# Shaping an antibody interface against a Nif11 domain-containing protein

The target is a bacterial Nif11 domain-containing protein: MTVASAKAYIQRMREDETFRRTVNDCEDEAANWAFLRHNGYEFSLQEFKAAQAEIYDEYGITPL

The starting antibody Fv, numbered sequentially along each chain, is: VH: EVQLVQSGAEVKKPGSSVKVSCKASGGLFMIYYISWVRQAPGQGLEWMGGIDPVSGITNYAQKFQGRVTITADESTSTAYMELSSLRSEDTAVYYCARKRNEVPIKEASPVSWGQGTLVTVSS VL: NFMLTQPHSVSESPGKTVTISCTRSSGSIGSDPVYWYQQRPGSAPTTVIYRNNERASGVPDRFSGSIDSSSNSASLTISGLKTEDEADYYCQSADRSAKVRVFGGGTKLTVL

All structures here are predicted, and each effect comes from comparing computed interfaces rather than from measurement.

## The target's tail and the CDR-H3 loop

What happens on changing heavy-chain Asn59 to Trp? This CDR-H2 asparagine rests against Leu64, the target's last residue.

Result: Predicted binding is reduced, so the starting design remains the baseline, the design each new mutant is built on and compared with. The tryptophan cannot be placed reliably, leaving the loss unexplained.

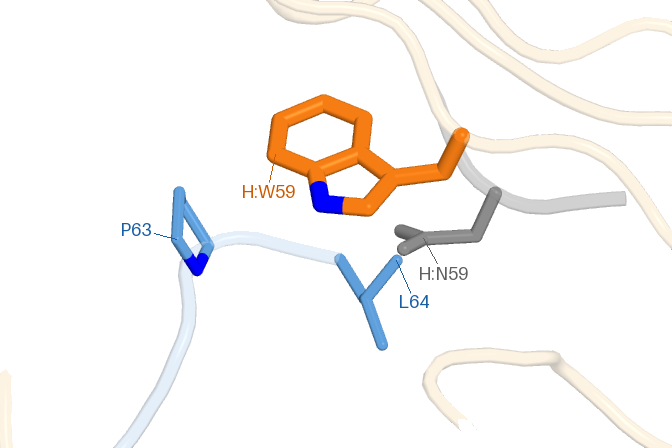
Heavy-chain Asn59 to Trp, with the old side chain in gray, the new one in orange, and target Pro63 and Leu64 in blue. These views use one predicted model apiece and draw its polar contacts as dashes; some don't hold up in repeat predictions, and the text doesn't count them.

What about changing heavy-chain Val103 to Ile and Pro104 to Leu together? In CDR-H3, the valine touches target Ile55 and Tyr56, and the proline touches target Arg14 and Tyr59.

Result: The modelled interface improves, and both changes enter the baseline. The pose shifts, putting Ile103 against target Ile61 and Pro63, and Leu104 against target Ile10, Gln52, Ile55 and Tyr56. Both form backbone hydrogen bonds to target Arg14. Larger hydrophobic groups and a freer backbone may fit the helices better, though neither change can be credited alone.

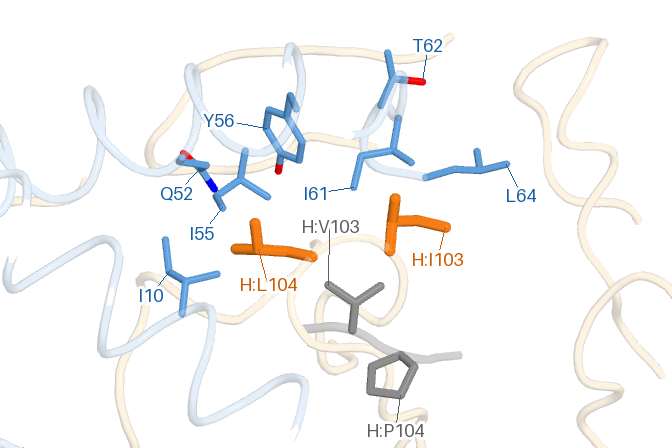
Heavy-chain Val103 to Ile and Pro104 to Leu near target Ile10, Ile55, Tyr56 and Ile61, with the old binder overlaid on the new pose.

How does heavy-chain Arg100 to Leu fare? The arginine lies against target Asn24 and hydrogen-bonds to its side chain and backbone.

Result: The change is predicted to boost binding and is carried forward. Leucine contacts target Arg20 and Asn24, while heavy-chain Tyr32 gains a hydrogen bond to that asparagine. Removing a positive charge near target Arg20 probably relieves repulsion.

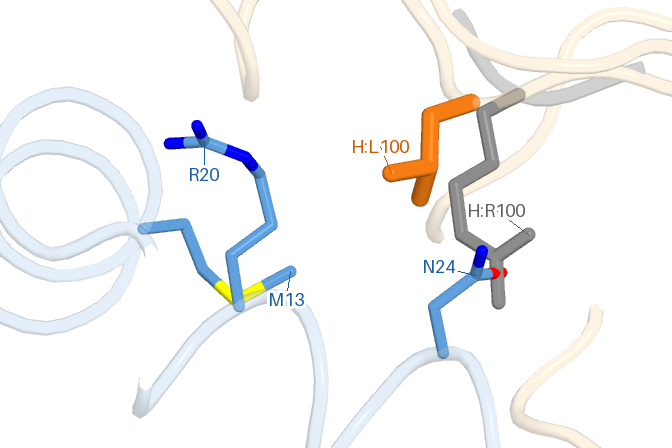
Heavy-chain Arg100 to Leu beside target Met13, Arg20 and Asn24.

What follows from changing heavy-chain Leu100 to His? This replaces the side chain now resting on target Arg20 and Asn24.

Result: Histidine is computed to be unfavorable, so leucine stays. The ring reaches only target Asn24, suggesting that an aliphatic group better suits the hydrocarbon stem of target Arg20.

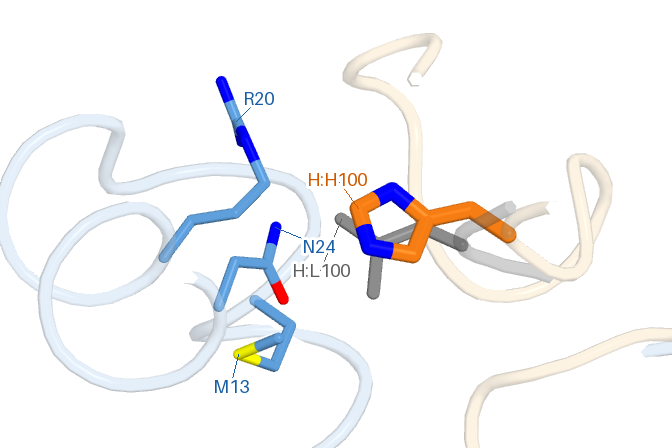
Heavy-chain Leu100 to His with target Met13, Arg20 and Asn24.

## CDR-H1 and the surfaces around it

What does heavy-chain Leu28 to Glu do? The leucine nestles against target Asn32, Trp33 and Leu36.

Result: Predicted binding is essentially unchanged, and the baseline keeps leucine. Glutamate hydrogen-bonds to target Tyr9 and touches target Val23 and Asn32, while backbone bonds to target Cys26 and Glu27 disappear. Gains and losses may cancel.

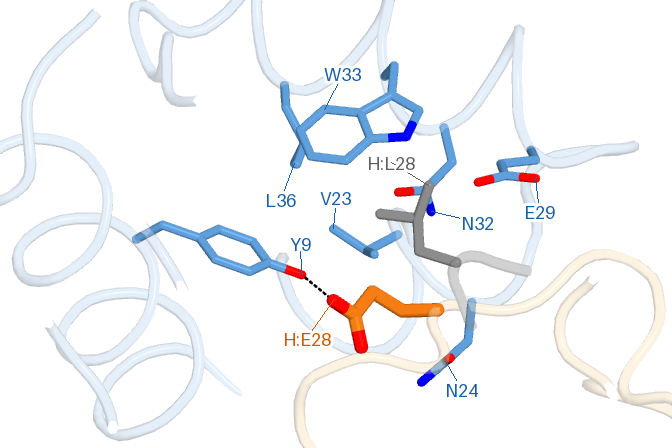
Heavy-chain Leu28 to Glu among target Tyr9, Val23, Asn32 and Trp33.

Next door, what is the effect of heavy-chain Gly27 to Asp? The glycine shares a backbone-to-backbone hydrogen bond with target Cys26.

Result: The modelled interface deteriorates sharply, and the mutant is dropped. Aspartate loses that bond and only grazes target Asn24, Cys26, Glu29 and Asn32. Its added size and negative charge may both be unwelcome beside this acidic stretch.

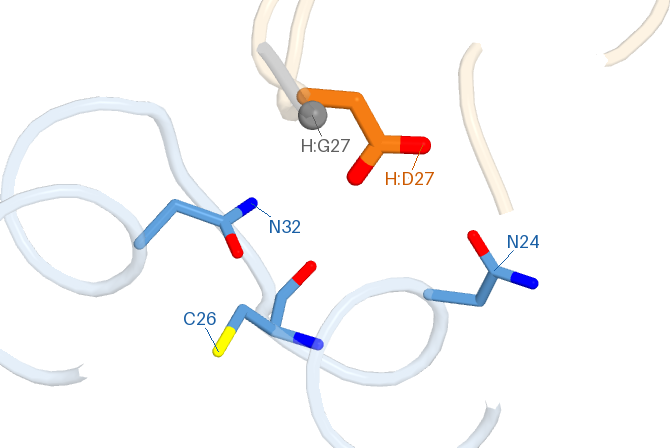
Heavy-chain Gly27 to Asp near target Asn24, Cys26 and Asn32.

What comes of pairing heavy-chain Tyr33 to Val with light-chain Lys99 to Leu? The tyrosine leans on target Pro63 and Leu64, the lysine on target Thr62.

Result: The pair is computed to be roughly neutral and is not kept. Valine scarcely reaches the tyrosine's partners, while leucine preserves the lysine's contact. The aromatic ring may be dispensable, unless the changes offset each other.

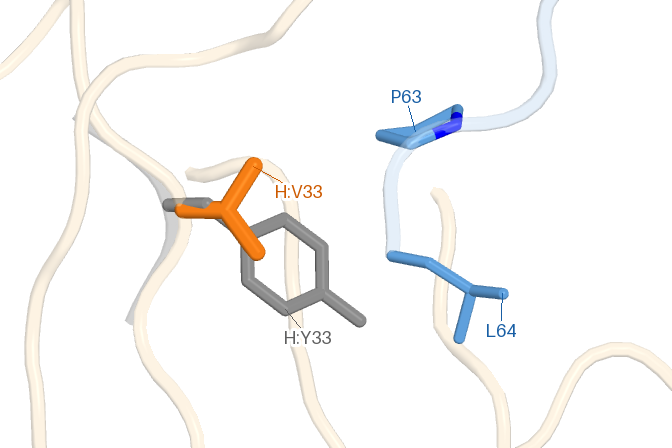
Heavy-chain Tyr33 to Val beside target Pro63 and Leu64.

How does the interface respond to heavy-chain Met30 to Ser? Methionine sits in a hydrophobic cluster of target Trp33, Phe43, Leu45 and Phe48.

Result: Predicted binding is greatly reduced, so methionine stays. Serine retains only target Phe48, and is probably too short and polar to fill this largely aromatic site.

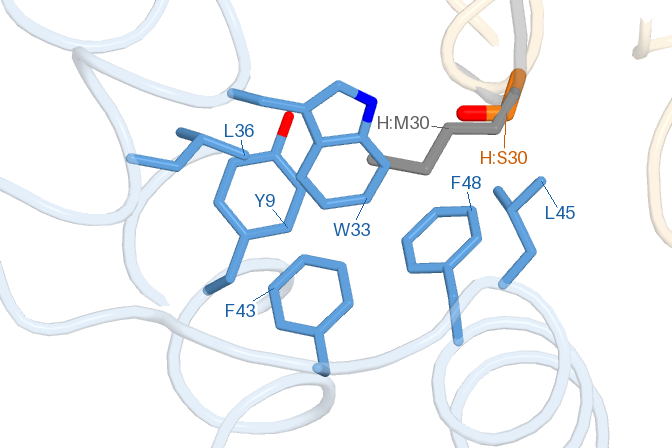
Heavy-chain Met30 to Ser among target Trp33, Phe43, Leu45 and Phe48.

What about heavy-chain Gly27 to Ala? This adds a methyl group to the residue whose backbone bonds to target Cys26.

Result: The modelled interface holds about steady, and glycine is retained. Alanine merely brushes target Cys26 and Glu29, while heavy-chain Gly26 gains a backbone bond to target Asp28. The aspartate mutant trades the same bonds, so its penalty likely comes from its side chain.

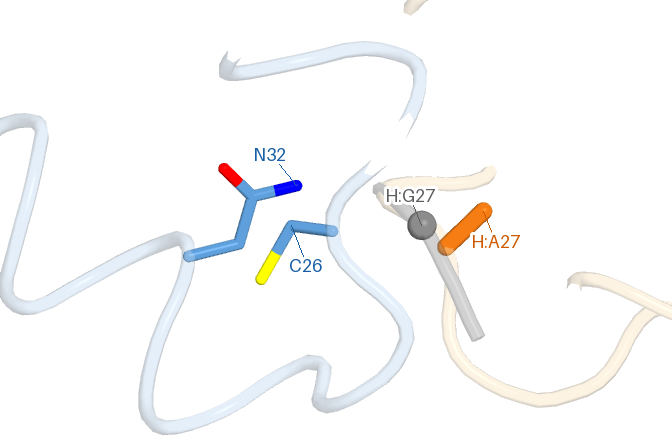
Heavy-chain Gly27 to Ala with target Cys26 and Asn32.

And heavy-chain Gly27 to Tyr? An aromatic residue now takes the place of the glycine bonded to target Cys26.

Result: This change is computed to be strongly unfavorable and is set aside. Tyrosine lies against target Glu29 and Asn32, but CDR-H3 contacts rearrange, with losses at target Ile10, Arg14 and Asn24. Accommodating the ring may disturb how the whole antibody sits.

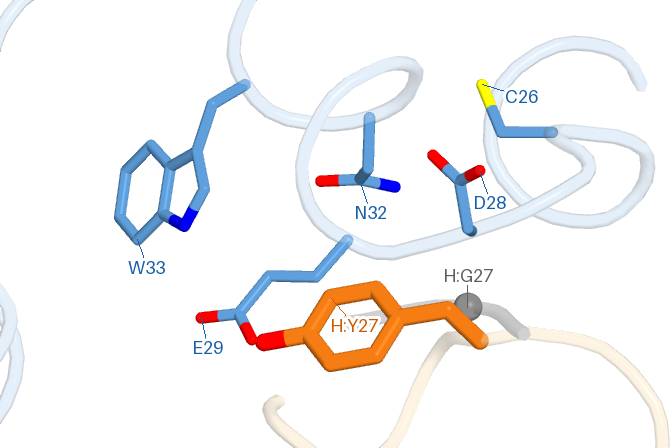
Heavy-chain Gly27 to Tyr near target Cys26, Glu29 and Asn32.

## Polar contacts and aromatic patches

What happens with heavy-chain Asn101 to Ser? This CDR-H3 asparagine hydrogen-bonds to target Tyr56.

Result: Predicted binding stays about level, and the baseline stands. Serine hardly reaches the tyrosine, which suggests that the bond contributes little.

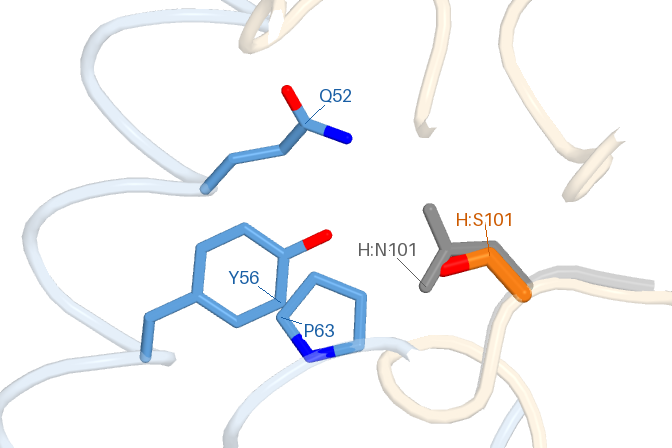
Heavy-chain Asn101 to Ser beside target Gln52, Tyr56 and Pro63.

How does heavy-chain Met30 to Arg compare with the baseline? The methionine's partners are again target Trp33, Phe43, Leu45 and Phe48.

Result: Arginine is predicted to diminish binding and is not adopted. It forms a salt bridge with target Glu29 and a hydrogen bond to target Asn32, but lets go of target Phe43. Heavy-chain Gly27 and Leu28 also lose contacts. The new polar bonds apparently cannot repay the cost of bringing charge to a hydrophobic site.

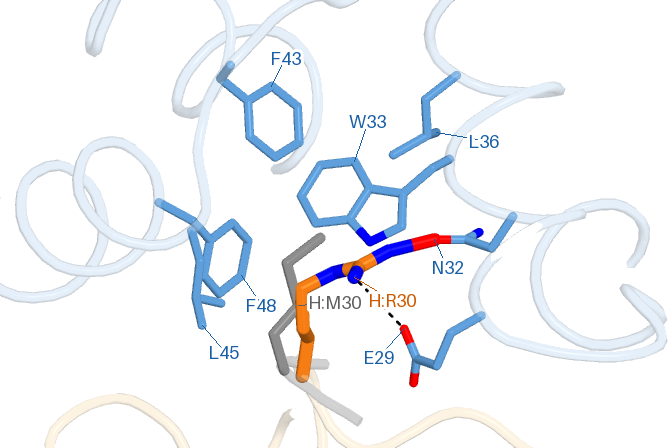
Heavy-chain Met30 to Arg with target Glu29, Asn32, Trp33 and Phe48.

What if heavy-chain Gly26 to Leu accompanies light-chain Arg96 to Trp? The glycine skims target Cys26 and Glu27. The arginine bonds to the backbone of target Thr62 and touches target Leu64.

Result: Together they leave predicted binding much the same, and neither is kept. Leucine meets target Glu27 and tryptophan rests on target Leu64. Lost hydrogen bonds, including the one to target Cys26, may offset new contacts.

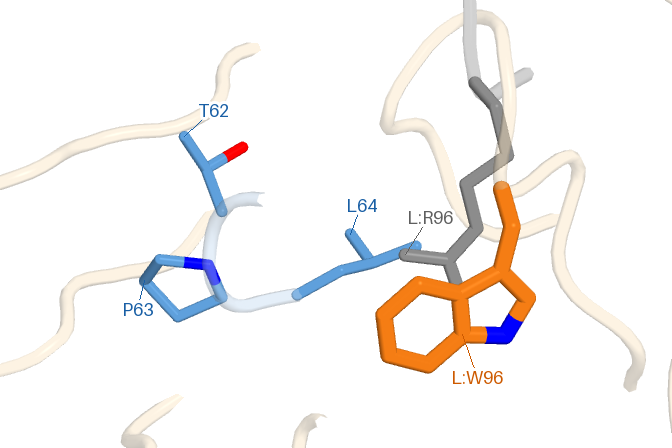
Light-chain Arg96 to Trp beside target Thr62, Pro63 and Leu64.

What is the joint effect of heavy-chain Ile31 to Phe and Asn101 to Trp? The isoleucine contacts target Tyr9, and the asparagine bonds to target Tyr56.

Result: The modelled interface deteriorates markedly, so both are discarded. Phenylalanine touches target Tyr9 and Phe48, while tryptophan makes only glancing contact with target Gln52 and Tyr56. Added bulk may unseat neighboring residues, but either change could be responsible.

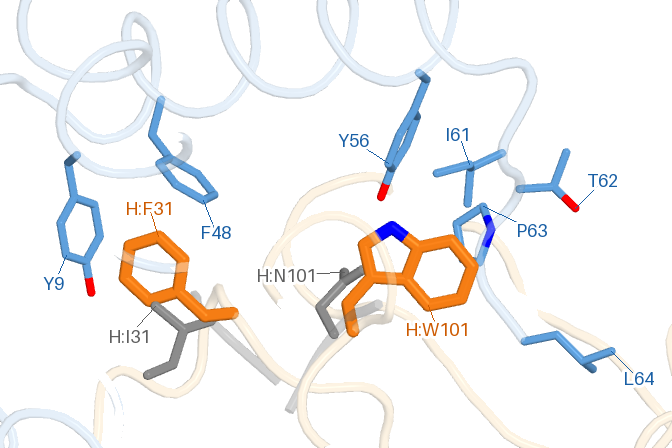
Heavy-chain Ile31 to Phe and Asn101 to Trp near target Tyr9, Phe48 and Tyr56.

What does heavy-chain Tyr32 to Phe do? The tyrosine hydrogen-bonds to target Asn24, and the change removes its hydroxyl.

Result: The computed effect is negligible, and tyrosine remains. Phenylalanine has little contact with the asparagine, so this bond also appears optional.

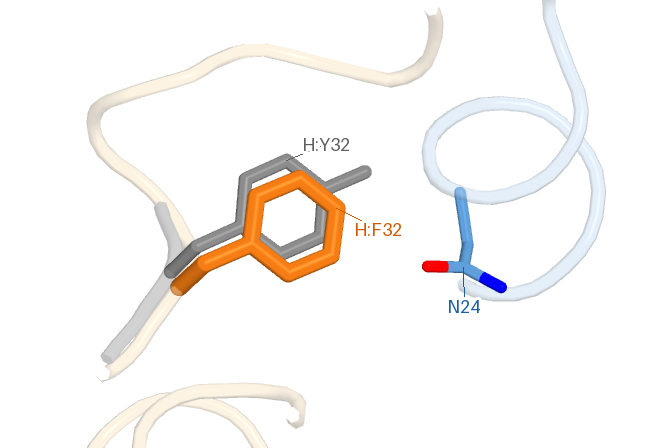
Heavy-chain Tyr32 to Phe next to target Asn24.

How does heavy-chain Ile31 to Asn fare? A polar side chain of similar size replaces the one lying against target Tyr9.

Result: Predicted binding is improved, and this mutant becomes the baseline. Asparagine hydrogen-bonds to target Tyr9. Backbone bonds also appear between heavy-chain Gly27 and target Asn32, and between heavy-chain Leu104 and target Arg14. A compact polar partner plausibly suits the tyrosine's hydroxyl better than hydrocarbon does.

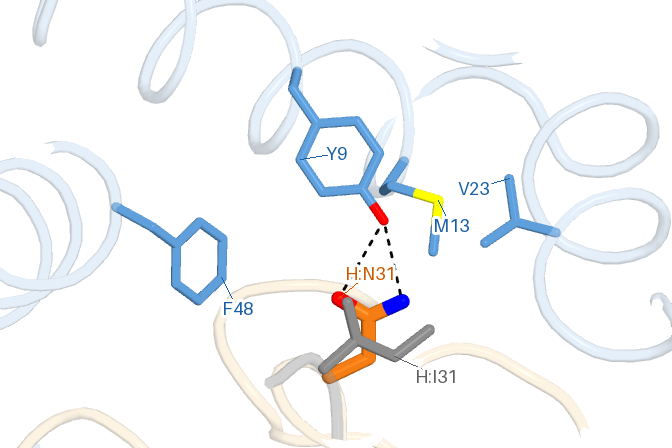
Heavy-chain Ile31 to Asn among target Tyr9, Met13, Val23 and Phe48.

What about heavy-chain Leu28 to Gln? The leucine currently sits against target Val23, Asn32, Trp33 and Leu36.

Result: Glutamine is computed to be unfavorable, and leucine stays. It hydrogen-bonds to target Trp33 and the backbone of target Glu29, but gives up target Val23 and Leu36. Lost hydrophobic contact may explain this, since the tolerated glutamate, on an earlier baseline, reaches target Val23 and Tyr9.

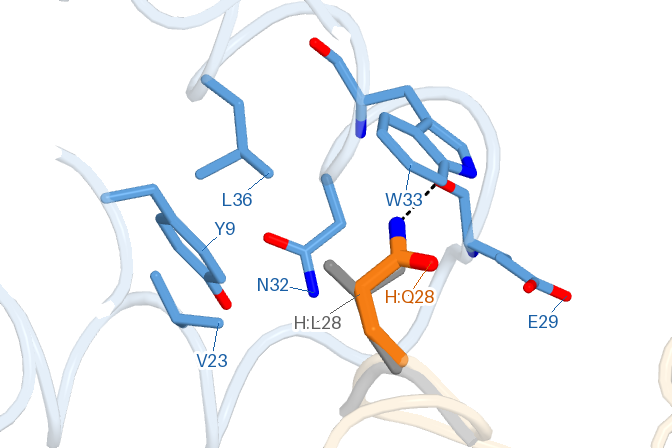
Heavy-chain Leu28 to Gln with target Val23, Glu29, Trp33 and Leu36.

In CDR-H2, what follows from heavy-chain Asp52 to Glu? The aspartate hydrogen-bonds to target Tyr56 and touches target Pro63.

Result: Predicted binding is about the same, so aspartate is retained. Glutamate preserves both interactions, suggesting room for its extra carbon but little benefit from it.

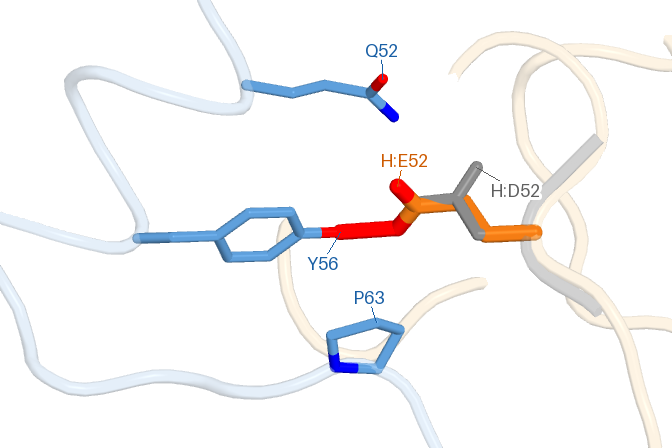
Heavy-chain Asp52 to Glu beside target Gln52, Tyr56 and Pro63.

## The interface as a whole

The best design carries heavy-chain Ile31 to Asn, Arg100 to Leu, Val103 to Ile and Pro104 to Leu. Its interface is confidently modelled, and its predicted binding is greatly improved over the start.

Its sequence is: VH: EVQLVQSGAEVKKPGSSVKVSCKASGGLFMNYYISWVRQAPGQGLEWMGGIDPVSGITNYAQKFQGRVTITADESTSTAYMELSSLRSEDTAVYYCARKLNEILIKEASPVSWGQGTLVTVSS VL: NFMLTQPHSVSESPGKTVTISCTRSSGSIGSDPVYWYQQRPGSAPTTVIYRNNERASGVPDRFSGSIDSSSNSASLTISGLKTEDEADYYCQSADRSAKVRVFGGGTKLTVL

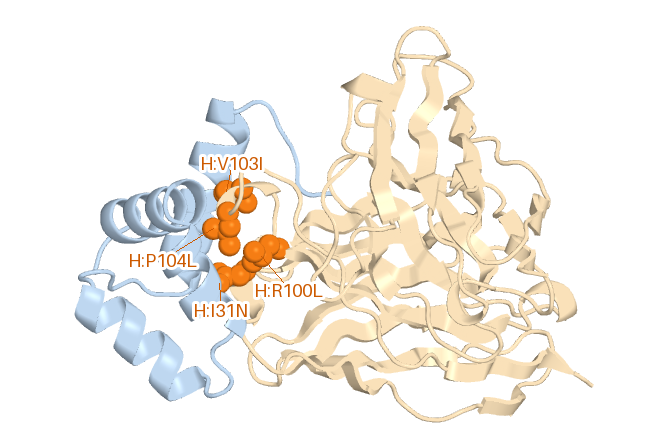
The final complex, with the target in pale blue, the binder in pale orange and the changed side chains as orange spheres.

What does this target want from a binder? In CDR-H1, the predictions favor a long hydrophobic side chain at heavy-chain position 30, filling the cluster around target Trp33 and Phe48, with Leu28 alongside. They prefer a compact hydrogen-bonding residue at heavy-chain position 31, facing target Tyr9, and glycine or alanine at position 27.

In CDR-H3, they favor an uncharged aliphatic residue at heavy-chain position 100, beside target Arg20. They also favor the heavy-chain pair Ile103 and Leu104, which in the final model covers target Ile10, Met13, Ile55 and Tyr56 and makes backbone bonds to target Arg14. Both chains hold the target's terminal Leu64, where heavy-chain Asn59 is preferred to tryptophan.

The predictions argue against acidic or bulky residues at heavy-chain position 27, small polar or positively charged ones at 30, glutamine at 28, and large aromatics at 31 and 101 together. An extra hydrogen bond or salt bridge is no assurance of better predicted binding when it costs hydrophobic contact.